# Mutations in a minibinder against a DUF695 domain-containing protein

The target was a DUF695 domain-containing protein from Bacteroidota.

Target sequence, possibly a single domain of the protein: MELRIELAPQLEIAEQRYPEILNLILEYTKFIDENGDEDGKEYENLIHKLHLLTNKELSKFNLWEYWEEEGAEVLAFRISLPDPLKSDQFSKEELTEVIRRLKTFEAGTAEGFKEHFKYYLADYYHQLLALNFKKYTYQLFNRQKDKKGNYFEYSVEEISEKISPGH

Starting binder: PFKKYTLEEYLERAQKKLAEHLDILKNEGEGMMRVAVIRLKLKIEHIQSEIAETIEKIKAEAAQ

The predicted pose of the binder on its target:
């Protein structure tokens, strides 16, 4: 199922922004490798430039994590992708599709921008659900344990019902 | 703020972070959703690549 534009991750915008954002991040990382940034001025300059390119509030991004955990490409993708929005009239069918995408990672076999970053779309969908559904919790997507200690997953329908009961 | 780190300091930080992520995978991996496990493994691979690059830079400096 295709999602309406108000719900879908705006990957065309992300792909258009990505090269410049990656370059700014890599220039900053080279600067701190060579010089440090003890007063934080170059970090503030980077954040300002990234805000101008994306109109995003970047307080949720942490370059410490970029350095140590995911690399500059993933950070650039996260910054390039427009944030999800709260949307009126979020239907059961739309909720079910977002949950399905979180569980299955629909992926083509082709190379490309979407394929390269597909696993990082999960953050977008979790944020989308958190904005729109008060009963949403990330824990619904973790494996559950039965009384014998065996792991199982809630189904798409079970998660949908827990997030939006009676729909 | 970020100070300028030596290559040995970067290596030590990367090795510590690797150990932390390996421990999370070992102790929590069976209960995590599938994408979280995949992304944790990708973090581990990235940090291993950073360690390998840092070791090569240290060797290159020692050869000067």
């Amino acid at each position: 199922m295709e999602l309406r534009i108000e719900l879908a991750p705006q990957l065309e915008i992300a792909e258009q922004r990505y090269p410049e954002i990656l370059n700014l991040i890599l220039e900053y990382t080279k600067f701190i490798d060579e010089n440090g940034d003890e007063d934080g001025k170059e970090y503030e300059n980077l954040i300002h430039k990234l805000h101008l390119l994306t109109n995003k509030e970047l307080s949720k991004f942490n370059l410490w994590e970029y350095w140590e955990e995911e690399g500059a490409e993933v950070l650039a993708f996260r910054i390039s992708l427009p944030d999800p929005l709260k949307s009126d009239q979020f239907s059961k069918e739309e909720l079910t599709e977002v949950i399905r995408r979180l569980k299955t990672f629909e992926a083509g076999t082709a190379e490309g921008f979407k394929e390269h970053f597909k696993y990082y779309l999960a953050d977008y969908y979790h944020q989308l659900l958190a904005l729109n559904f008060k009963k949403y919790t990330y824990q619904l997507f973790n494996r559950q344990k039965d009384k014998k200690g065996n792991y199982f997953e809630y189904s798409v329908e079970e998660i949908s019902e827990k997030i939006s009961p009676g729909h | 703020p970020f100070k300028k780190y030596t290559l040995e300091e970067y290596l030590e930080r990367a090795q510590k972070k690797l150990a932390e992520h390996l421990d999370i995978l070992k102790n929590e991996g069976e209960g995590m959703m599938r994408v979280a496990v995949i992304r944790l493994k990708l973090k581990i691979e990235h940090i291993q690549s950073e360690i390998a690059e840092t070791i090569e830079k240290i060797k290159a400096e020692a050869a000067q």

All structures and effects on binding described here were predicted by computation, and none was measured.

## F2->L

The first mutation replaced binder loop residue F2, which rested against target I32, D37, Y43 and W64 and made backbone hydrogen bonds to D37 and E38. Predicted binding was unchanged, so the starting design remained the incumbent, the best design so far. Leucine kept the backbone bonds but packed only against W64, suggesting that the ring's wider contacts were dispensable.

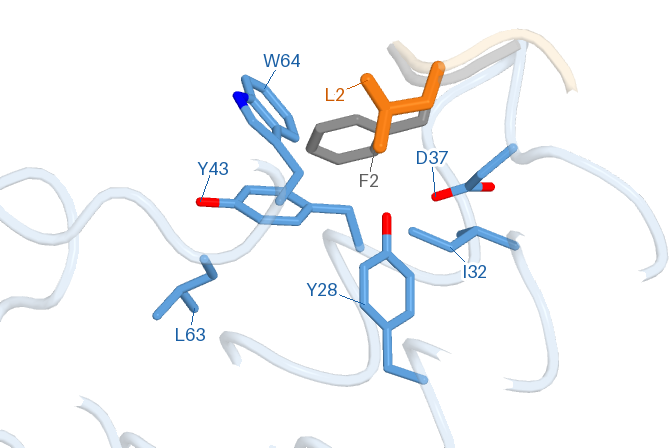
F2->L near target I32, Y43 and W64, with the old side chain gray, the new one orange and target residues blue. In every panel, a dashed line is a polar contact in that particular model; the text goes by what most predictions agree on, which may be fewer bonds.

## F2->Y and K43->R

This mutant added a hydroxyl to binder F2 and replaced K43 of helix 2, which lay against target E69 and E70 and formed a salt bridge with E69. Predicted affinity decreased sharply. The complex could not be modelled reliably, leaving it unclear how two conservative mutations cost so much.

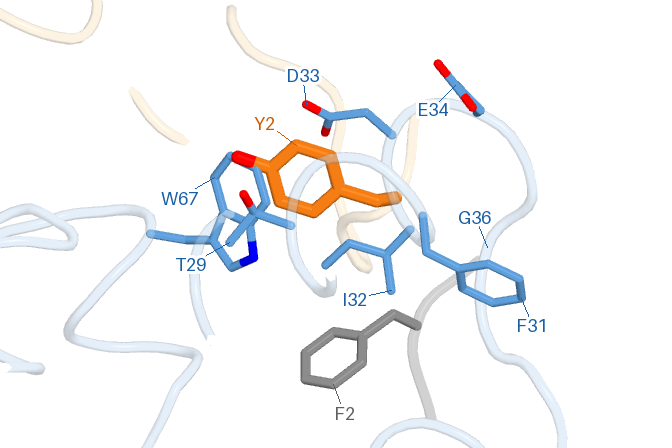
F2->Y, overlaid on the earlier design's pose, near target I32, D33 and W67.

## G31->P

Binder G31, at the end of helix 1, shared a backbone hydrogen bond with target R143. With proline there, predicted binding was much weaker. That bond survived and proline touched target Y151, but binder M33 lost its bond to target N142, and binder I47 left target E68. The rigid ring may have distorted the turn between the helices.

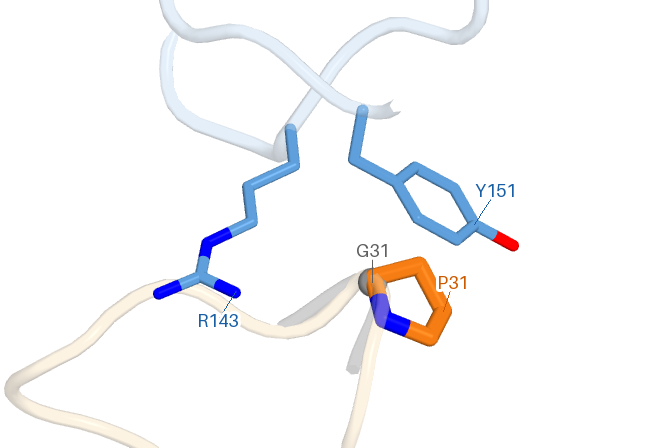
G31->P beside target R143 and Y151.

## E30->D and H46->Y

Binder E30 in helix 1, which leaned on target Y151, was shortened, while H46 in helix 2, which met target E70 and G71, was enlarged. The mutant was far inferior by the score. No dependable binding arrangement emerged to show whether either mutation alone was responsible.

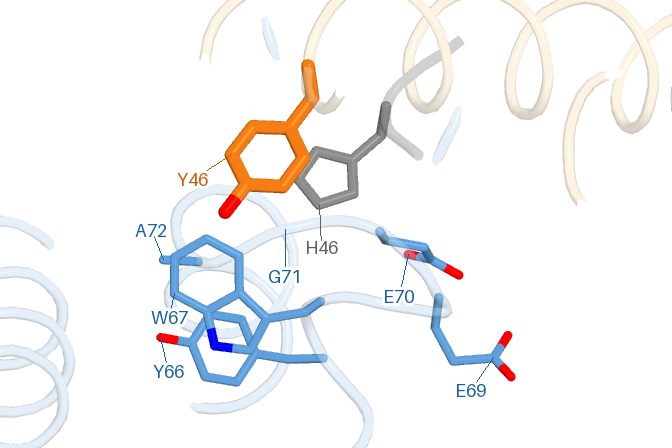
H46->Y among target W67, E69, E70 and G71.

## F2->M

Flexible methionine replaced the binder ring that lay against target I32, D37, Y43 and W64. Predicted affinity stayed about the same. Like leucine, M2 retained the backbone bond to D37 and the packing against W64, which may have been all this position needed.

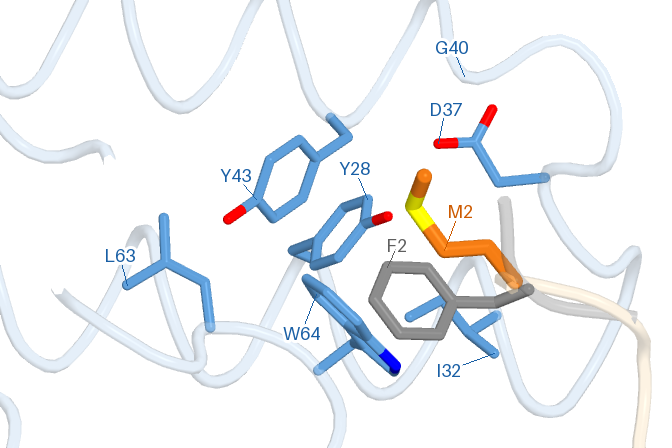
F2->M near target I32, D37, Y43 and W64.

## F2->Y

Tyrosine was next tried alone at binder F2, in the patch around target I32, Y43 and W64. Predicted binding was essentially unchanged. Y2 kept the backbone bond to target D37 and contacted D37, Y43 and W64, although binder M33 lost its bond to target N142. This tolerance implicated K43->R, alone or in combination, in the earlier loss.

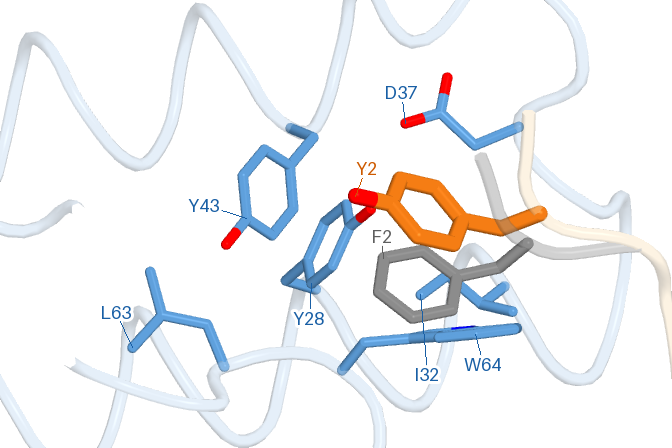
F2->Y beside target D37, Y43 and W64.

## K17->R and H46->Y

Binder K17 in helix 1 touched target E68 and paired with E69, while binder H46 sat against target E70 and G71. Mutating both left predicted affinity about level. R17 moved its salt bridge to E68, and Y46 bonded to the target W67 backbone while lying along E69, E70 and G71. Binder Y10, M33 and R34 lost polar links to target D33, N142 and E153, respectively, perhaps offsetting any gain. With Y46 tolerated here, E30->D became the likelier cause of the loss in the previous pairing.

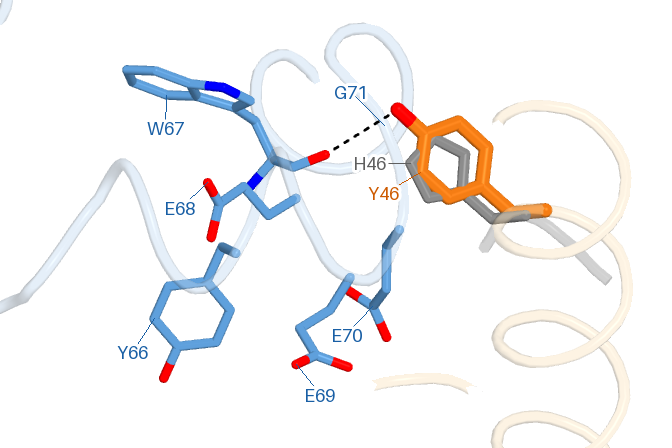
H46->Y alongside target W67, E68, E69, E70 and G71.

## K4->L

Leucine replaced binder loop residue K4, which rested on target E34. The mutant was expected to be a much weaker binder, and its placement on the target was uncertain. Lysine's positive charge plausibly suited the acidic surface around target D33 and E34 better than a hydrocarbon side chain did.

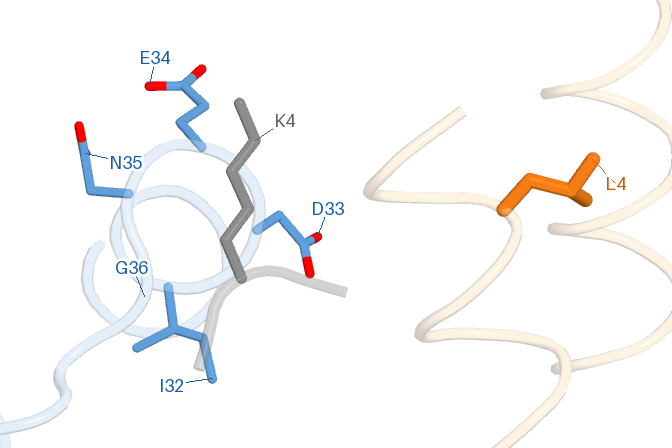
K4->L, superimposed on the earlier design's pose, near target D33, E34 and N35.

## F2->N and R34->K

This mutant removed the binder F2 ring from beside target Y43 and W64. It also replaced R34 in helix 2, which bonded to the target K103 backbone and paired with E153. Predicted binding showed no clear change. N2 retained its W64 contact and backbone bond to target D37, and added a hydrogen bond to target Y28. K34 found no lasting partner and binder M33 lost its bond to target N142, but new packing of binder Y5 against target W64 and W67 may have compensated.

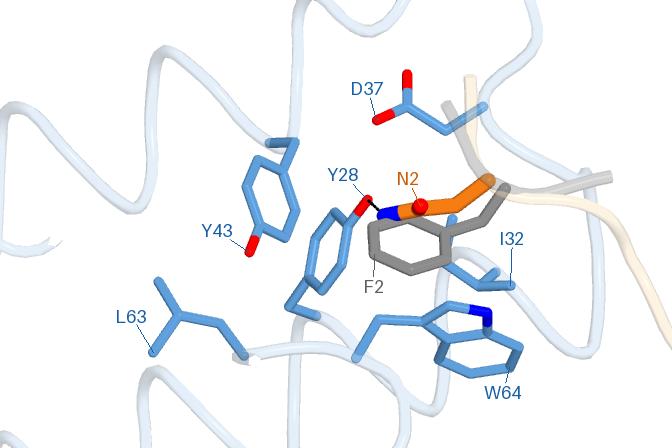
F2->N near target Y28, D37 and W64.

## F2->Y and R13->Q

Tyrosine at binder F2, next to target W64, was combined with glutamine at R13, a helix 1 residue salt-bridged to target E68. Predicted binding was greatly reduced, and no trustworthy model of the complex resulted. Because F2->Y alone was tolerated, removing the charge at position 13 was the more probable cause.

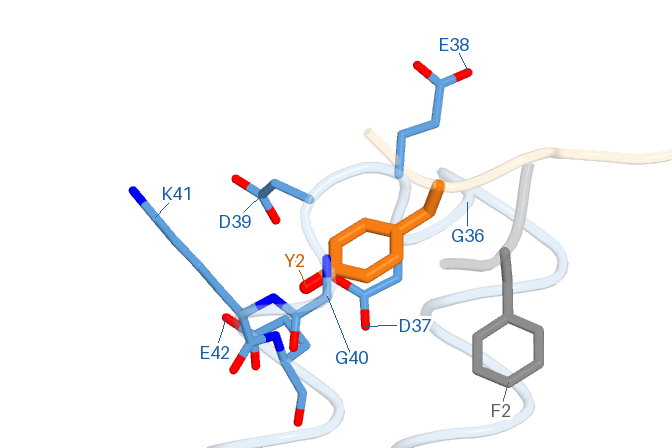
F2->Y, placed on the earlier design's pose, near target D37, E38 and G40.

## K4->Y and E30->I

Binder K4 and E30, which touched target E34 and Y151 respectively, both gave way to uncharged, more hydrophobic residues. A large decrease in predicted affinity followed. The new contacts could not be established. Both positions had featured in earlier losses, so either mutation could have contributed.

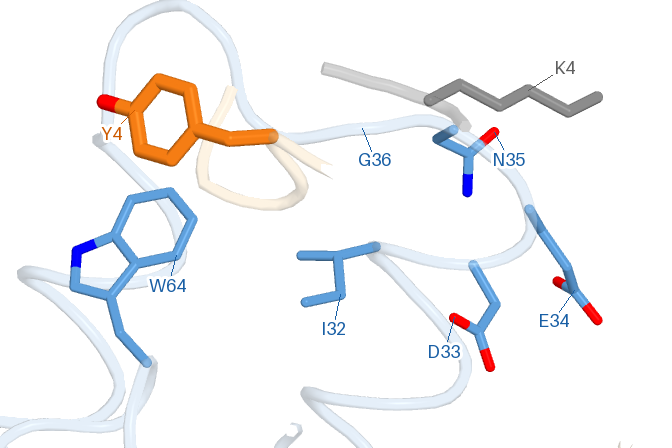
K4->Y, overlaid on the earlier design's pose, beside target D33, E34 and W64.

## F2->W and G31->E

Binder F2, against target Y43 and W64, received a larger ring, while G31, backbone-bonded to target R143, received an acidic side chain. Predicted binding was far weaker, with no reliable placement of the binder. As with proline, the turn may have needed glycine's flexibility, although tryptophan's bulk could not be excluded as a cause.

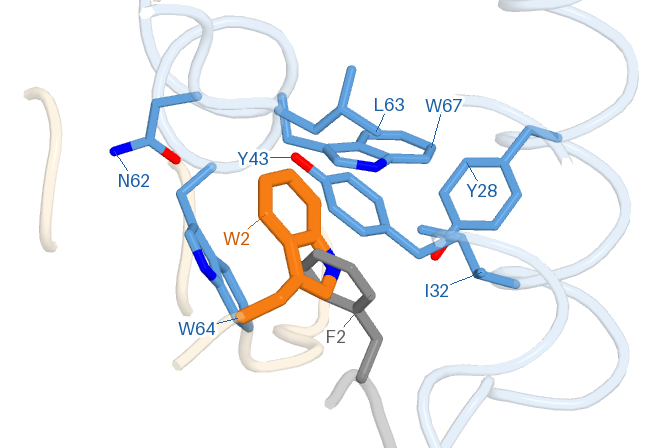
F2->W, superimposed on the earlier design's pose, among target I32, Y43 and W64.

## R13->H and H46->Q

These mutations replaced binder R13, the salt-bridge partner of target E68, and binder H46, which lay on target E70 and G71. By the score, the mutant was markedly inferior. Its binding geometry was unresolved. Histidine is mostly neutral, so the result again fitted a need for positive charge at position 13, but H46->Q was never tested separately.

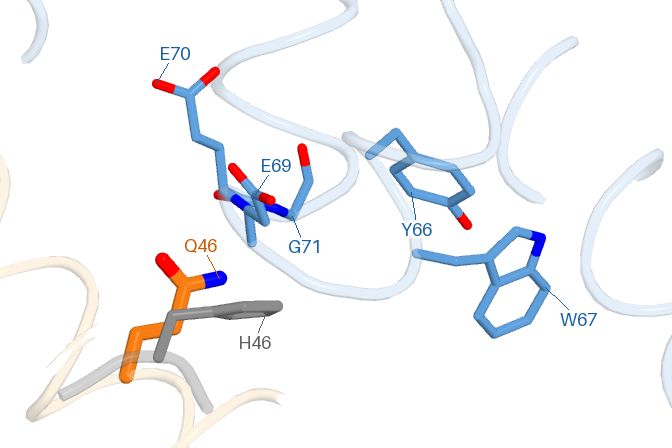
H46->Q, placed on the earlier design's pose, near target W67, E70 and G71.

## M33->Q

Binder M33, in the loop between the helices, packed against target H126 and F141 and bonded through its backbone to N142. Glutamine improved predicted binding, and this mutant became the incumbent. Q33 hydrogen-bonded to target H126 and to both the side chain and backbone of Y138, while nestling against Y138, F141 and N142. Its amide probably satisfied polar groups that methionine could only cover, outweighing the loss of the backbone bond between binder F2 and target E38.

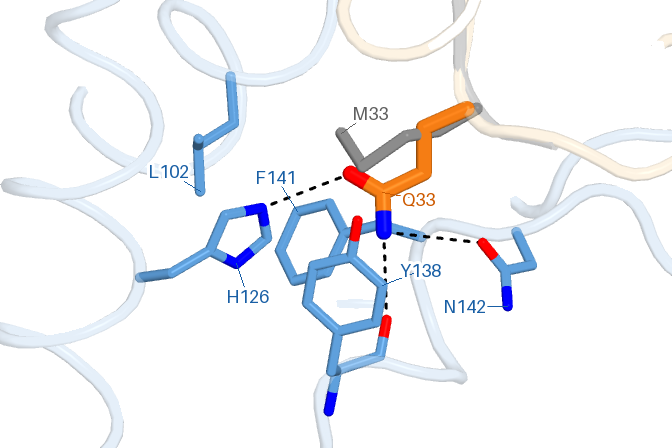
M33->Q among target H126, Y138, F141 and N142.

## Y5->R

In the incumbent carrying Q33, binder loop residue Y5 touched target W64 and hydrogen-bonded to E65. Arginine left predicted binding unchanged and was not retained. R5 formed a salt bridge with E65, and binder K3 and R13 gained packing against target E38 and E68, respectively. These gains may merely have balanced the lost aromatic contact.

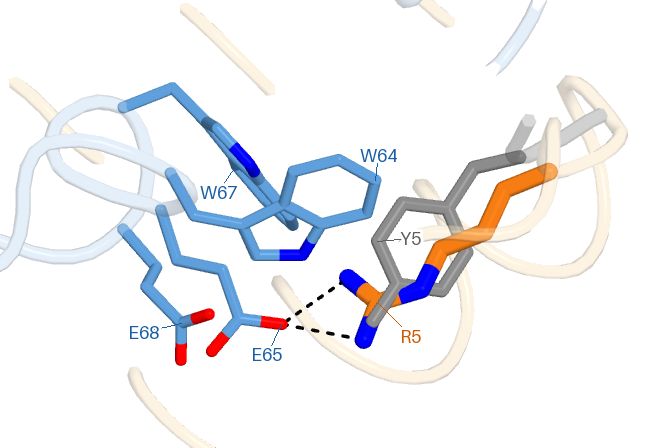
Y5->R near target W64, E65, W67 and E68.

## K3->R and R39->Q

Binder loop residue K3 only grazed target I32. Binder R39 in helix 2 lay against target Y119 and Y120 and paired with D123, close to the positively charged target R78. With both mutated, predicted affinity increased, and the pair joined Q33 in a new incumbent. Q39 hydrogen-bonded to D123 and the Y119 backbone and stayed against Y120, whereas R3 merely brushed target I32, G36 and W64. Relief of repulsion from R78 was a plausible explanation, though neither mutation was isolated.

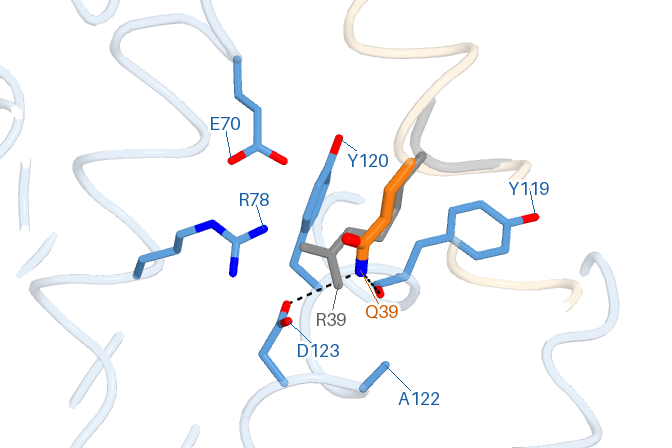
R39->Q among target R78, Y119, Y120 and D123.

## K43->A

Alanine truncated binder K43, which lay along target E69 and E70 and formed a salt bridge with E69. Predicted binding was about the same, and the incumbent stood. A43 scarcely reached either glutamate, while binder R3 gained contact with target E38 and binder Y5 lost its bond to target E65. The salt bridge thus seemed dispensable, and the earlier loss with K43->R more likely reflected difficulty accommodating arginine in that mutant.

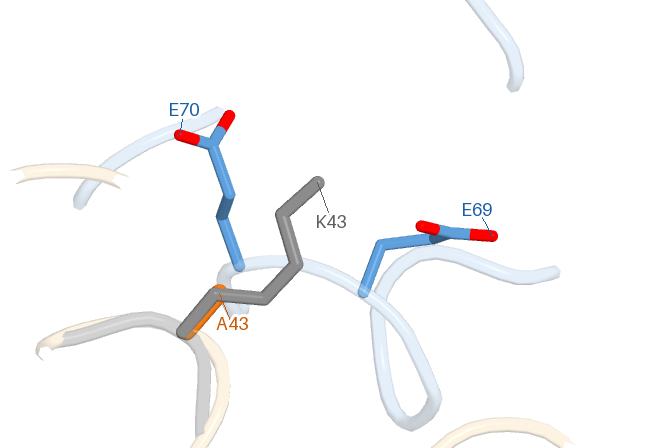
K43->A beside target E69 and E70.

## The final design: K3->R, M33->Q and R39->Q

The best design carried these three mutations and was expected to be a much stronger binder than the starting design. Its interface was modelled with confidence.

Final binder: PFRKYTLEEYLERAQKKLAEHLDILKNEGEGMQRVAVIQLKLKIEHIQSEIAETIEKIKAEAAQ

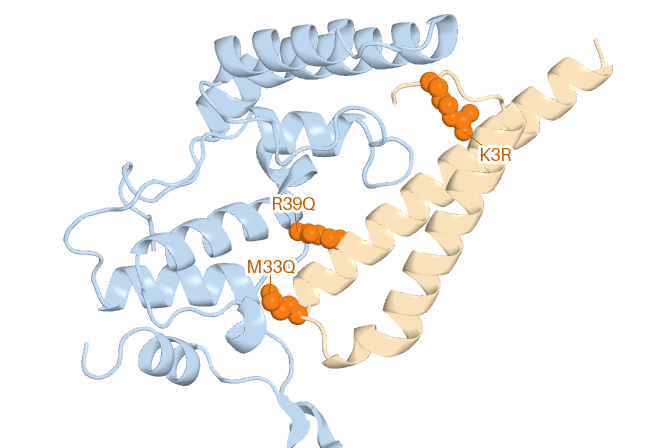
The final complex, with the target pale blue, the binder pale orange and side chains that differ from the start shown as orange spheres.

The predictions favored neutral hydrogen-bonding side chains where the target mixed aromatic and polar groups. The clearest case was glutamine at binder position 33, facing target H126, Y138 and N142. Glutamine at position 39, tested only together with R3, appeared to suit target D123 without placing a positive charge near R78. Nearby, binder V35, I38 and L42 supplied hydrophobic packing across target F105, Y119 and Y120, although these positions were never varied.

Along the target's acidic surface, the predictions favored keeping binder K4 near target D33 and E34, and probably binder R13 against target E65 and E68. Binder Y5 and Y10 added aromatic packing on target W67 and hydrogen bonds to neighboring acids. Binder position 2 accepted several side chains, all preserving the backbone bond to target D37 and contact with W64, and position 43 tolerated alanine.

The changes to avoid, by prediction, were leucine at binder position 4 and proline at 31, each very costly alone. Double mutants also argued, less directly, against neutralizing R13, placing arginine at 43, or altering E30 and G31 where the binder turned against target R143 and Y151.